# Fitting a nanobody to ribosomal protein bS6

The target is small ribosomal subunit protein bS6: MLIQPAPRIRPYELMVVLDPDLSPEQLDQTIERIKGVITSNGGQIQEVIPWGRRRFCYPIRKKMEGHYVLMRAEMPAPATASLERTLRITEEVLRHLLVRLDED

The starting binder is a nanobody: EVQLVESGGGLVQPGGSLRLSCAASGFDFLLYRMSWVRQAPGKGLEWIGRIYLGGSAIYNPSLKSLVTISRDNSKNTLYLQMNSLRAEDTATYYCARIDLVTRGMDYWGQGTTVTVSS

The two are predicted to dock like this:
Amino acid sequence: MLIQPAPRIRPYELMVVLDPDLSPEQLDQTIERIKGVITSNGGQIQEVIPWGRRRFCYPIRKKMEGHYVLMRAEMPAPATASLERTLRITEEVLRHLLVRLDED
Amino acid sequence: EVQLVESGGGLVQPGGSLRLSCAASGFDFLLYRMSWVRQAPGKGLEWIGRIYLGGSAIYNPSLKSLVTISRDNSKNTLYLQMNSLRAEDTATYYCARIDLVTRGMDYWGQGTTVTVSS
Repeated sequence: MLIQPAPRIRPYELMVVLDPDLSPEQLDQTIERIKGVITSNGGQIQEVIPWGRRRFCYPIRKKMEGHYVLMRAEMPAPATASLERTLRITEEVLRHLLVRLDED
Repeated sequence: EVQLVESGGGLVQPGGSLRLSCAASGFDFLLYRMSWVRQAPGKGLEWIGRIYLGGSAIYNPSLKSLVTISRDNSKNTLYLQMNSLRAEDTATYYCARIDLVTRGMDYWGQGTTVTVSS
């Protein structure tokens, strides 16, 4: 049996752009689901900063605006792959960007 | 089309302060990290720092005490505050967008010139 050392925990920012047609309840549920993906993969949520609705410069999936939510979280590097996969298949998420704050 | 327009440069006395602005248009500003870079006459490019989506910034260590980068996401505007300016801070200052994929600086403004002279 191989025991691998625990991966380093690193700080990240995640911006998600959510479907403008979500009800307030659906928006909250989607945010909580994304937080759950982070925590279930060994991460910890530091901040969730809703930016509200904002119009796009060009349509995304035929939508002209979206709900912007910034999340700050700490997570092990392997968790980022799971998070990225989940966000790509989550219909409520129009766009996302995950960046490591201490990179380079 | 992507546009970055710097402003706020000019002549300033040593010890003075100056705030530069960079107006962004043609792209979703909230989804991009941004950077400031300067070039003194006859010198190479010098990276000043970069700012993340929510406003956290990382700086060139040699400039960290002299500069502050901020962004106003509601106005699509990036700022560079410079304090205690010296003659060696004379340069053209550029803002640049950091590409999502390559992580290099893919679009640059025309620059704004700061001259520090007594």

The site spans several β-strands of bS6 and nearby loops. The target offers hydrophobic side chains (Met15, Leu97, Val99, Leu101), aromatic rings (Trp51, Tyr68), scattered charges (Glu13, Arg54, Arg72, Arg95) and an acidic tail from Asp102 to Asp104. The nanobody meets it mainly through its binding loops, CDR1, CDR2 and CDR3. Numbering is sequential along each chain and follows no antibody scheme.

All structures and binding effects here are computed, and none has been tested in the lab. Each design is made from, and compared with, the template: the best design so far, initially the starting nanobody.

## CDR1 and the flank of CDR2

What happens with arginine in place of Asp28 and glycine in place of Leu100? In CDR1, Asp28 hydrogen-bonds to and rests against the target's Tyr68. In CDR3, Leu100 lies against the target's Leu97.

Result: A large predicted loss, with no reliable bound arrangement. Reversing a charge near the target's Arg95 and removing a hydrophobic side chain could both hurt, but their effects cannot be separated.

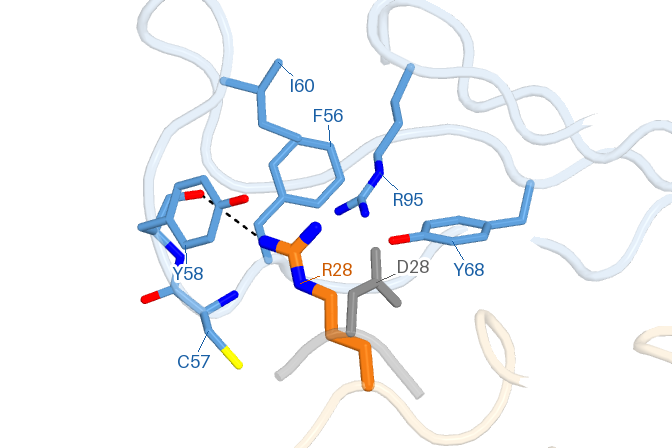
Arginine (orange) in place of Asp28 (gray), with target residues including Tyr68 and Arg95 in blue. Each close-up shows one of several predicted models, with close polar atoms joined by dashes; the text goes by what most predictions agree on, which may be fewer bonds.

How does arginine fare in place of Ser56? This CDR2 serine only brushes the target's Glu13 and Arg72.

Result: The design scores level with the template, which is kept. Arginine reaches the target's Leu101 and the binder's Leu30 picks up target Met15, without evident benefit.

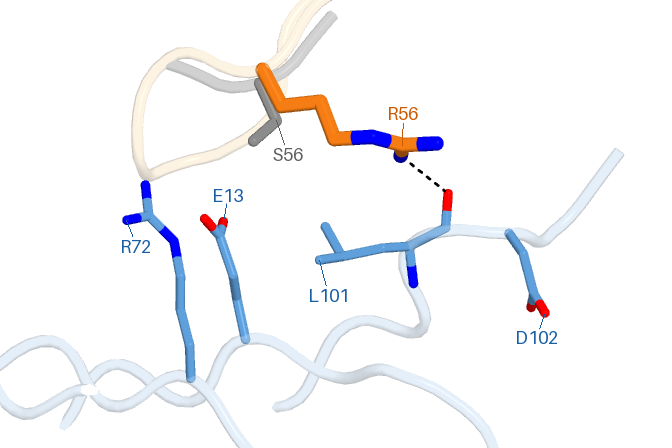
Arginine in place of Ser56, near target Glu13, Arg72 and Leu101.

What about methionine in place of Phe27, a CDR1 residue that grazes the target's Cys57?

Result: Predicted binding is about the same, and Phe27 stays. Methionine is just as peripheral, although the binder's Leu31 gains contact with target Val17.

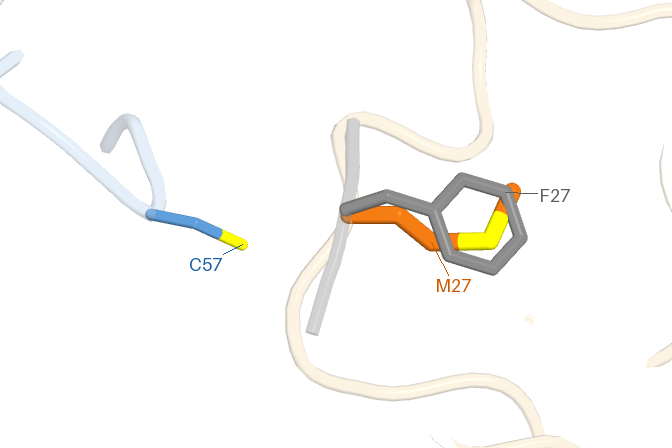
Methionine in place of Phe27, beside target Cys57.

What does isoleucine do in place of Leu30? This CDR1 leucine sits against the target's Arg54 and Tyr68.

Result: The design is predicted to bind worse, and its placement is uncertain. Isoleucine is the same size but branches closer to the backbone, which suggests that shape matters here.

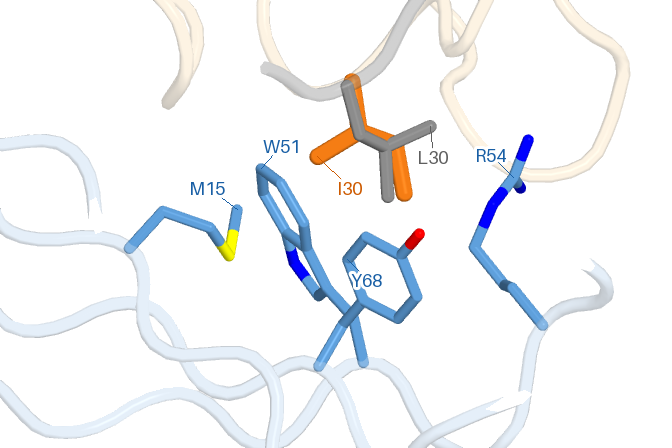
Isoleucine in place of Leu30, among target Met15, Trp51, Arg54 and Tyr68.

And valine in place of Ile58, a CDR2 residue at the fringe of the target's Leu101?

Result: No appreciable change is predicted, so Ile58 remains. Valine skims the target's Asp104, and the binder's Leu30 adds target Met15. Probably neither side chain is buried enough to matter much.

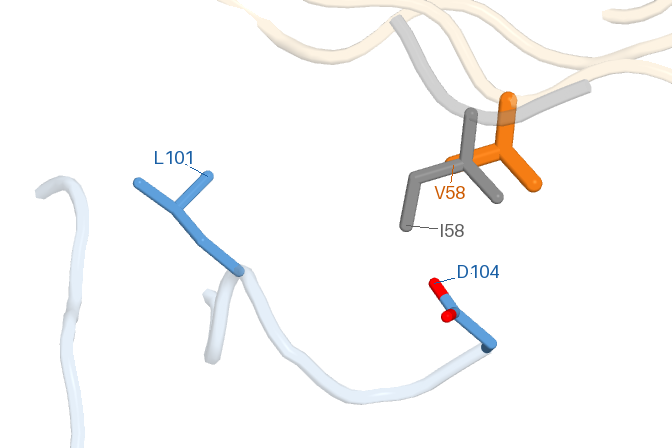
Valine in place of Ile58, near target Leu101 and Asp104.

What if phenylalanine stands in place of Leu30, the binder's contact with target Arg54 and Tyr68?

Result: It scores below the template. No dependable complex emerges, but a rigid ring may fit this space less well than leucine.

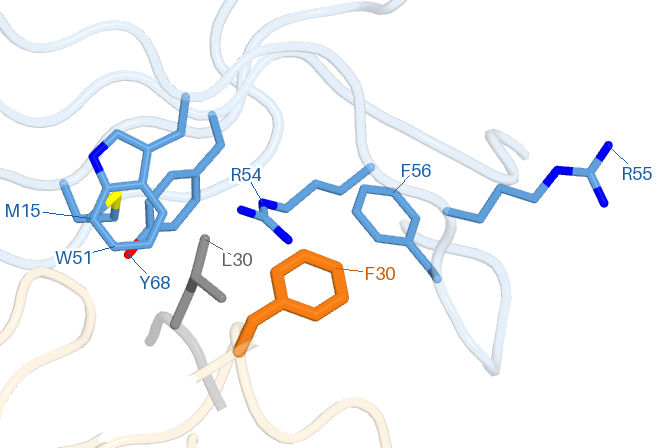
Phenylalanine in place of Leu30, with target residues including Trp51, Arg54 and Tyr68.

What follows from serine in place of Asp28 and isoleucine in place of Leu31? Asp28 bonds to the target's Tyr68, while Leu31, also in CDR1, touches target Met15 and Arg95.

Result: By the model, this design is far less likely to bind, and it cannot be placed with confidence. The lost charge, the altered branching or both may be responsible.

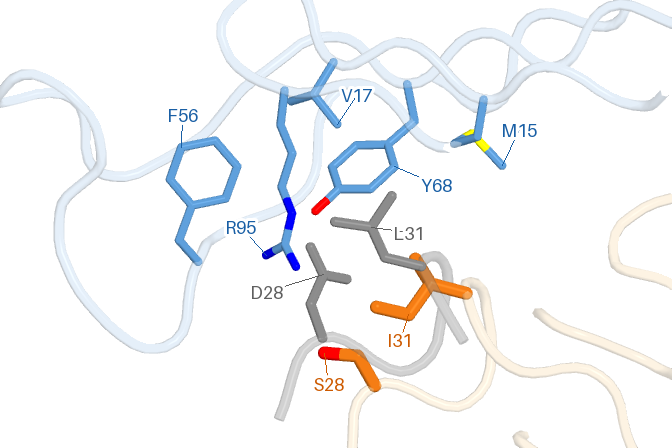
Serine in place of Asp28 and isoleucine in place of Leu31, near target Met15, Tyr68 and Arg95.

How does tyrosine do in place of Phe27, which makes only glancing contact with target Cys57?

Result: The predicted effect is neutral, and the template stands. Tyrosine engages Cys57 just as lightly, consistent with a position that contributes little to the interface.

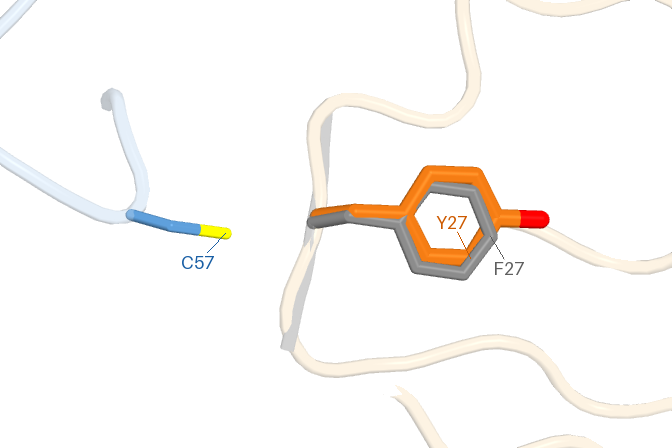
Tyrosine in place of Phe27, beside target Cys57.

What about tyrosine in place of Leu30, where the binder leans on target Arg54 and Tyr68?

Result: A predicted loss, with no trustworthy complex to inspect. Isoleucine and both aromatics fall short, so the position appears to prefer leucine's particular shape.

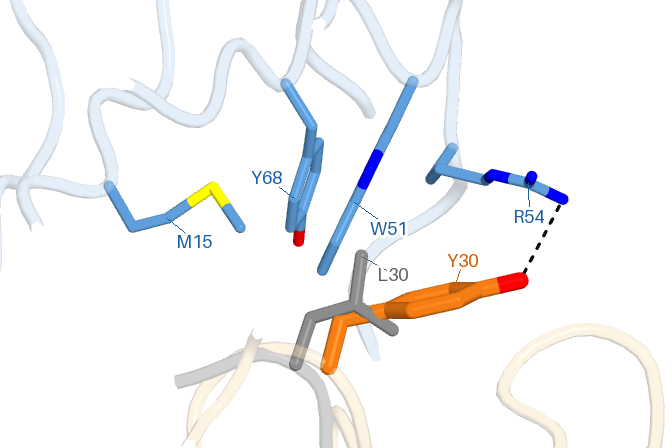
Tyrosine in place of Leu30, among target Met15, Trp51, Arg54 and Tyr68.

## The charged rim and the acidic tail

What does aspartate do in place of Gly55? This CDR2 glycine hardly reaches the target's Arg72.

Result: A large predicted gain makes this the new template. Asp55 forms a salt bridge with Arg72, the likely reason, since glycine offers that positive charge no side-chain partner. The binder's Gly54 loses its backbone hydrogen bond to Arg72, while its Leu30 and Leu53 gain contacts with target Met15 and Val99, respectively.

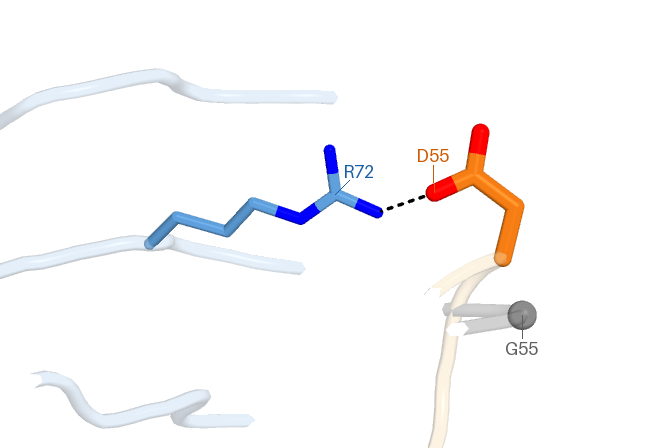
Aspartate in place of Gly55, beside target Arg72.

What happens with tyrosine in place of both Asp28 and Ser56? Asp28 hydrogen-bonds to the target's Tyr68, and Ser56 lies at the edge of target Glu13, Arg72 and Leu101.

Result: The design scores far below the template and has no convincing bound position. Replacing Asp28 has now accompanied a large predicted loss three times. That points to the aspartate, although a second replacement clouds each case.

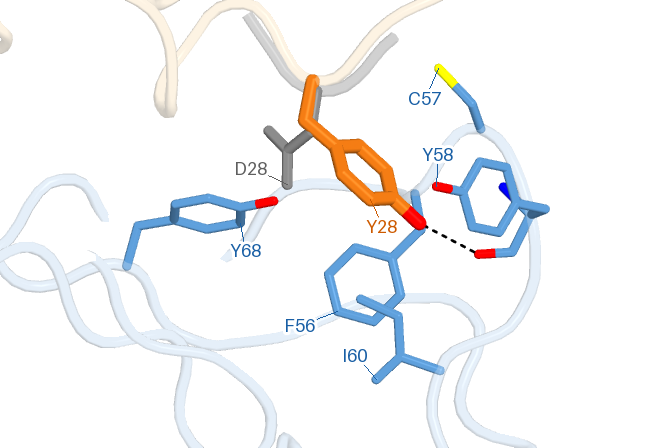
Tyrosine in place of Asp28, with target residues including Phe56, Tyr58 and Tyr68.

How does lysine fare in place of the binder's Arg103? This CDR3 arginine forms a salt bridge with target Glu103, and both touches target Asp104 and hydrogen-bonds to its backbone.

Result: The two are predicted to bind about equally, and arginine stays. Lysine keeps only the salt bridge, suggesting that the Asp104 contacts are dispensable.

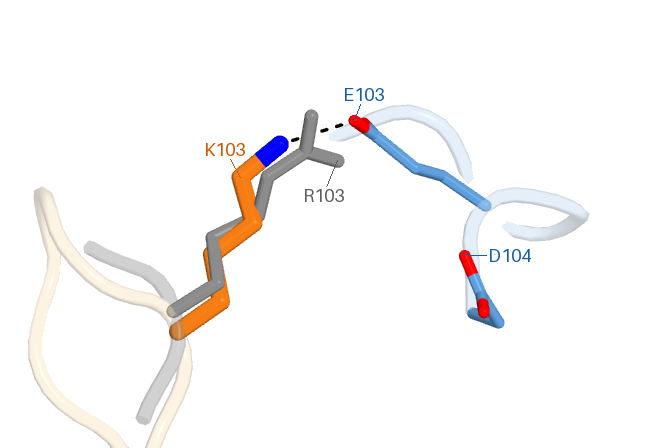
Lysine in place of the binder's Arg103, near target Glu103 and Asp104.

What about aspartate in place of Tyr52, with tyrosine in place of Leu100? In CDR2, Tyr52 covers target Val99 and Leu101 and hydrogen-bonds to the target backbone at Leu101 and Glu103. Leu100 touches target Leu97.

Result: The predicted effect is strongly negative, and the bound geometry is unresolved. Aspartate may be repelled by the target's Glu13 and Glu103, or tyrosine may crowd its Leu97. Neither replacement can be singled out.

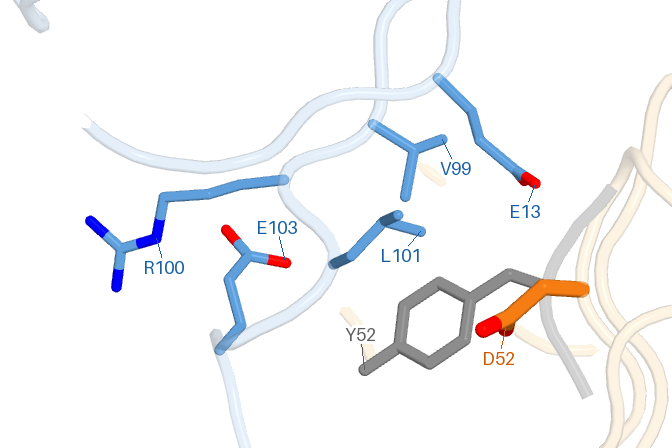
Aspartate in place of Tyr52, near target Glu13, Val99, Leu101 and Glu103.

What if glycine goes in place of both Asp55 and Arg103? These binder residues pair with the target's Arg72 and Glu103, respectively.

Result: The design is predicted to bind far worse. Both salt bridges vanish: Gly55 only grazes target Glu13, and Gly103 makes no stable contact. The binder's Gly54 regains its bond to Arg72 and its Ile58 meets target Asp104, but its Leu53 leaves target Val99. Undoing Asp55 could explain much of the loss, so Arg103's share is unclear.

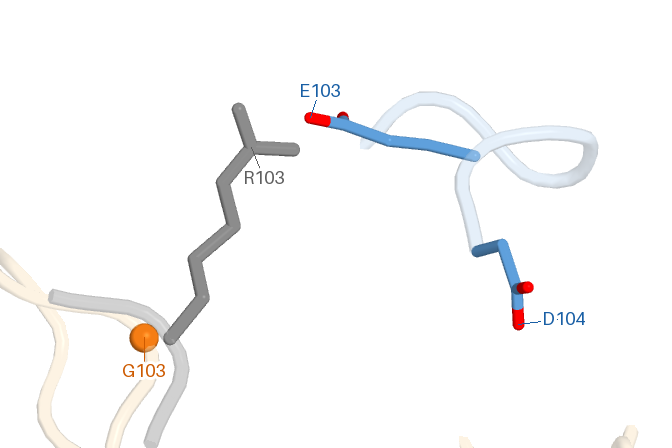
Glycine in place of the binder's Arg103, near target Glu103 and Asp104.

## Across the face of the sheet

What does methionine do in place of Leu31? In the template, which still carries Asp55, this leucine contacts target Met15, Val17 and Arg95.

Result: The design scores above the template and takes over. Met31 touches target Met15, Tyr68, Arg95 and His96, while the binder's Arg33 loses contact with target Val99. A longer, unbranched side chain probably follows the sheet's surface more closely.

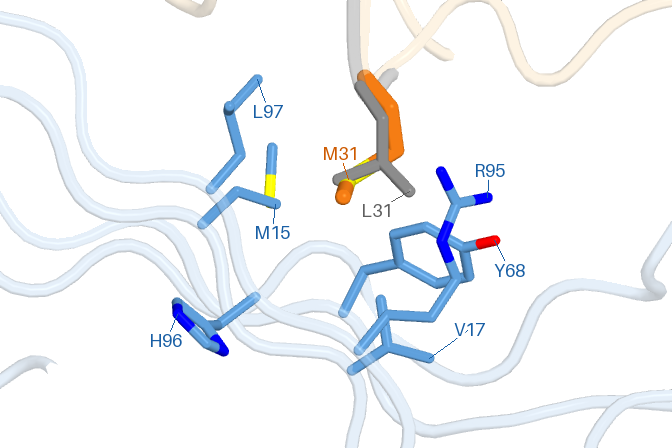
Methionine in place of Leu31, among target residues including Met15, Tyr68, Arg95 and His96.

How does arginine in place of Ser56 behave alongside Asp55 and Met31? The serine now rests on the target's Leu101.

Result: Predicted binding holds steady, and serine is retained. Arginine touches the same leucine, so its length and charge seem to add little.

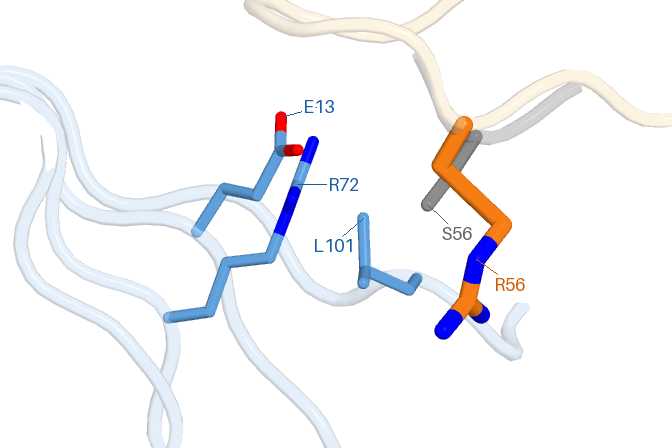
Arginine in place of Ser56, near target Glu13, Arg72 and Leu101.

What comes of serine in place of Tyr52, with proline in place of Leu100? Tyr52 still covers target Val99 and Leu101 and bonds to the nearby backbone, while Leu100 meets target Leu97.

Result: By the model, the design is more likely to bind, and it becomes the template. Ser52 trades the tyrosine's contacts for a hydrogen bond to target Glu13, and Pro100 stays against Leu97. The binder's Arg33 regains target Val99, while its Arg50 stops resting on target Asp104. A small neutral donor may suit Glu13, and proline may stiffen CDR3, but the credit belongs to the pair.

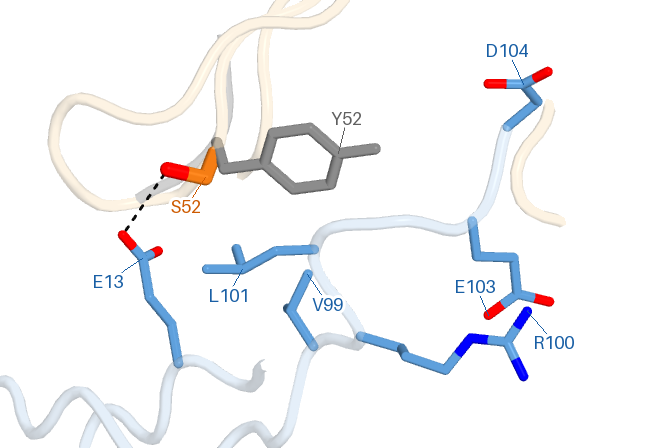
Serine in place of Tyr52, near target Glu13, Val99, Leu101 and Glu103.

## The whole interface

The best design carries Met31, Ser52, Asp55 and Pro100, and is predicted to bind far better than the starting nanobody: EVQLVESGGGLVQPGGSLRLSCAASGFDFLMYRMSWVRQAPGKGLEWIGRISLGDSAIYNPSLKSLVTISRDNSKNTLYLQMNSLRAEDTATYYCARIDPVTRGMDYWGQGTTVTVSS

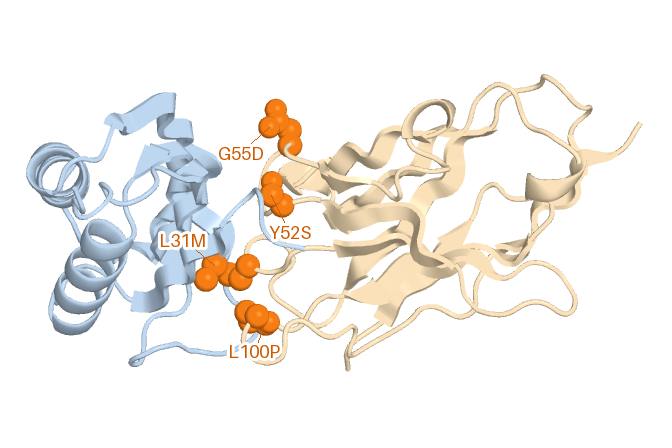
The final complex, with the target pale blue, the binder pale orange and side chains that differ from the start as orange spheres.

This interface is modeled with confidence. The binder's Asp28 now also forms a salt bridge with target Arg95. Its Asp55, however, no longer shows the bridge to target Arg72 and sits near the like-charged target Glu13, so that pairing may depend on its surroundings.

In CDR1, the predictions favor aspartate at 28 facing target Tyr68 and Arg95, leucine at 30, and flexible methionine at 31 against target Met15. They disfavor isoleucine or aromatic rings at 30 and, on the evidence of paired replacements, giving up Asp28.

In CDR2 and CDR3, they favor aspartate over glycine at 55, and small, polar serine at 52 together with compact proline at 100. Either arginine or lysine at binder position 103 suits the acidic tail. Aspartate at 52 and glycine or tyrosine at 100 call for caution, though each appears only in a pair. The replacements tried at the peripheral positions 27 and 58, like arginine at 56, leave predicted binding about where it was.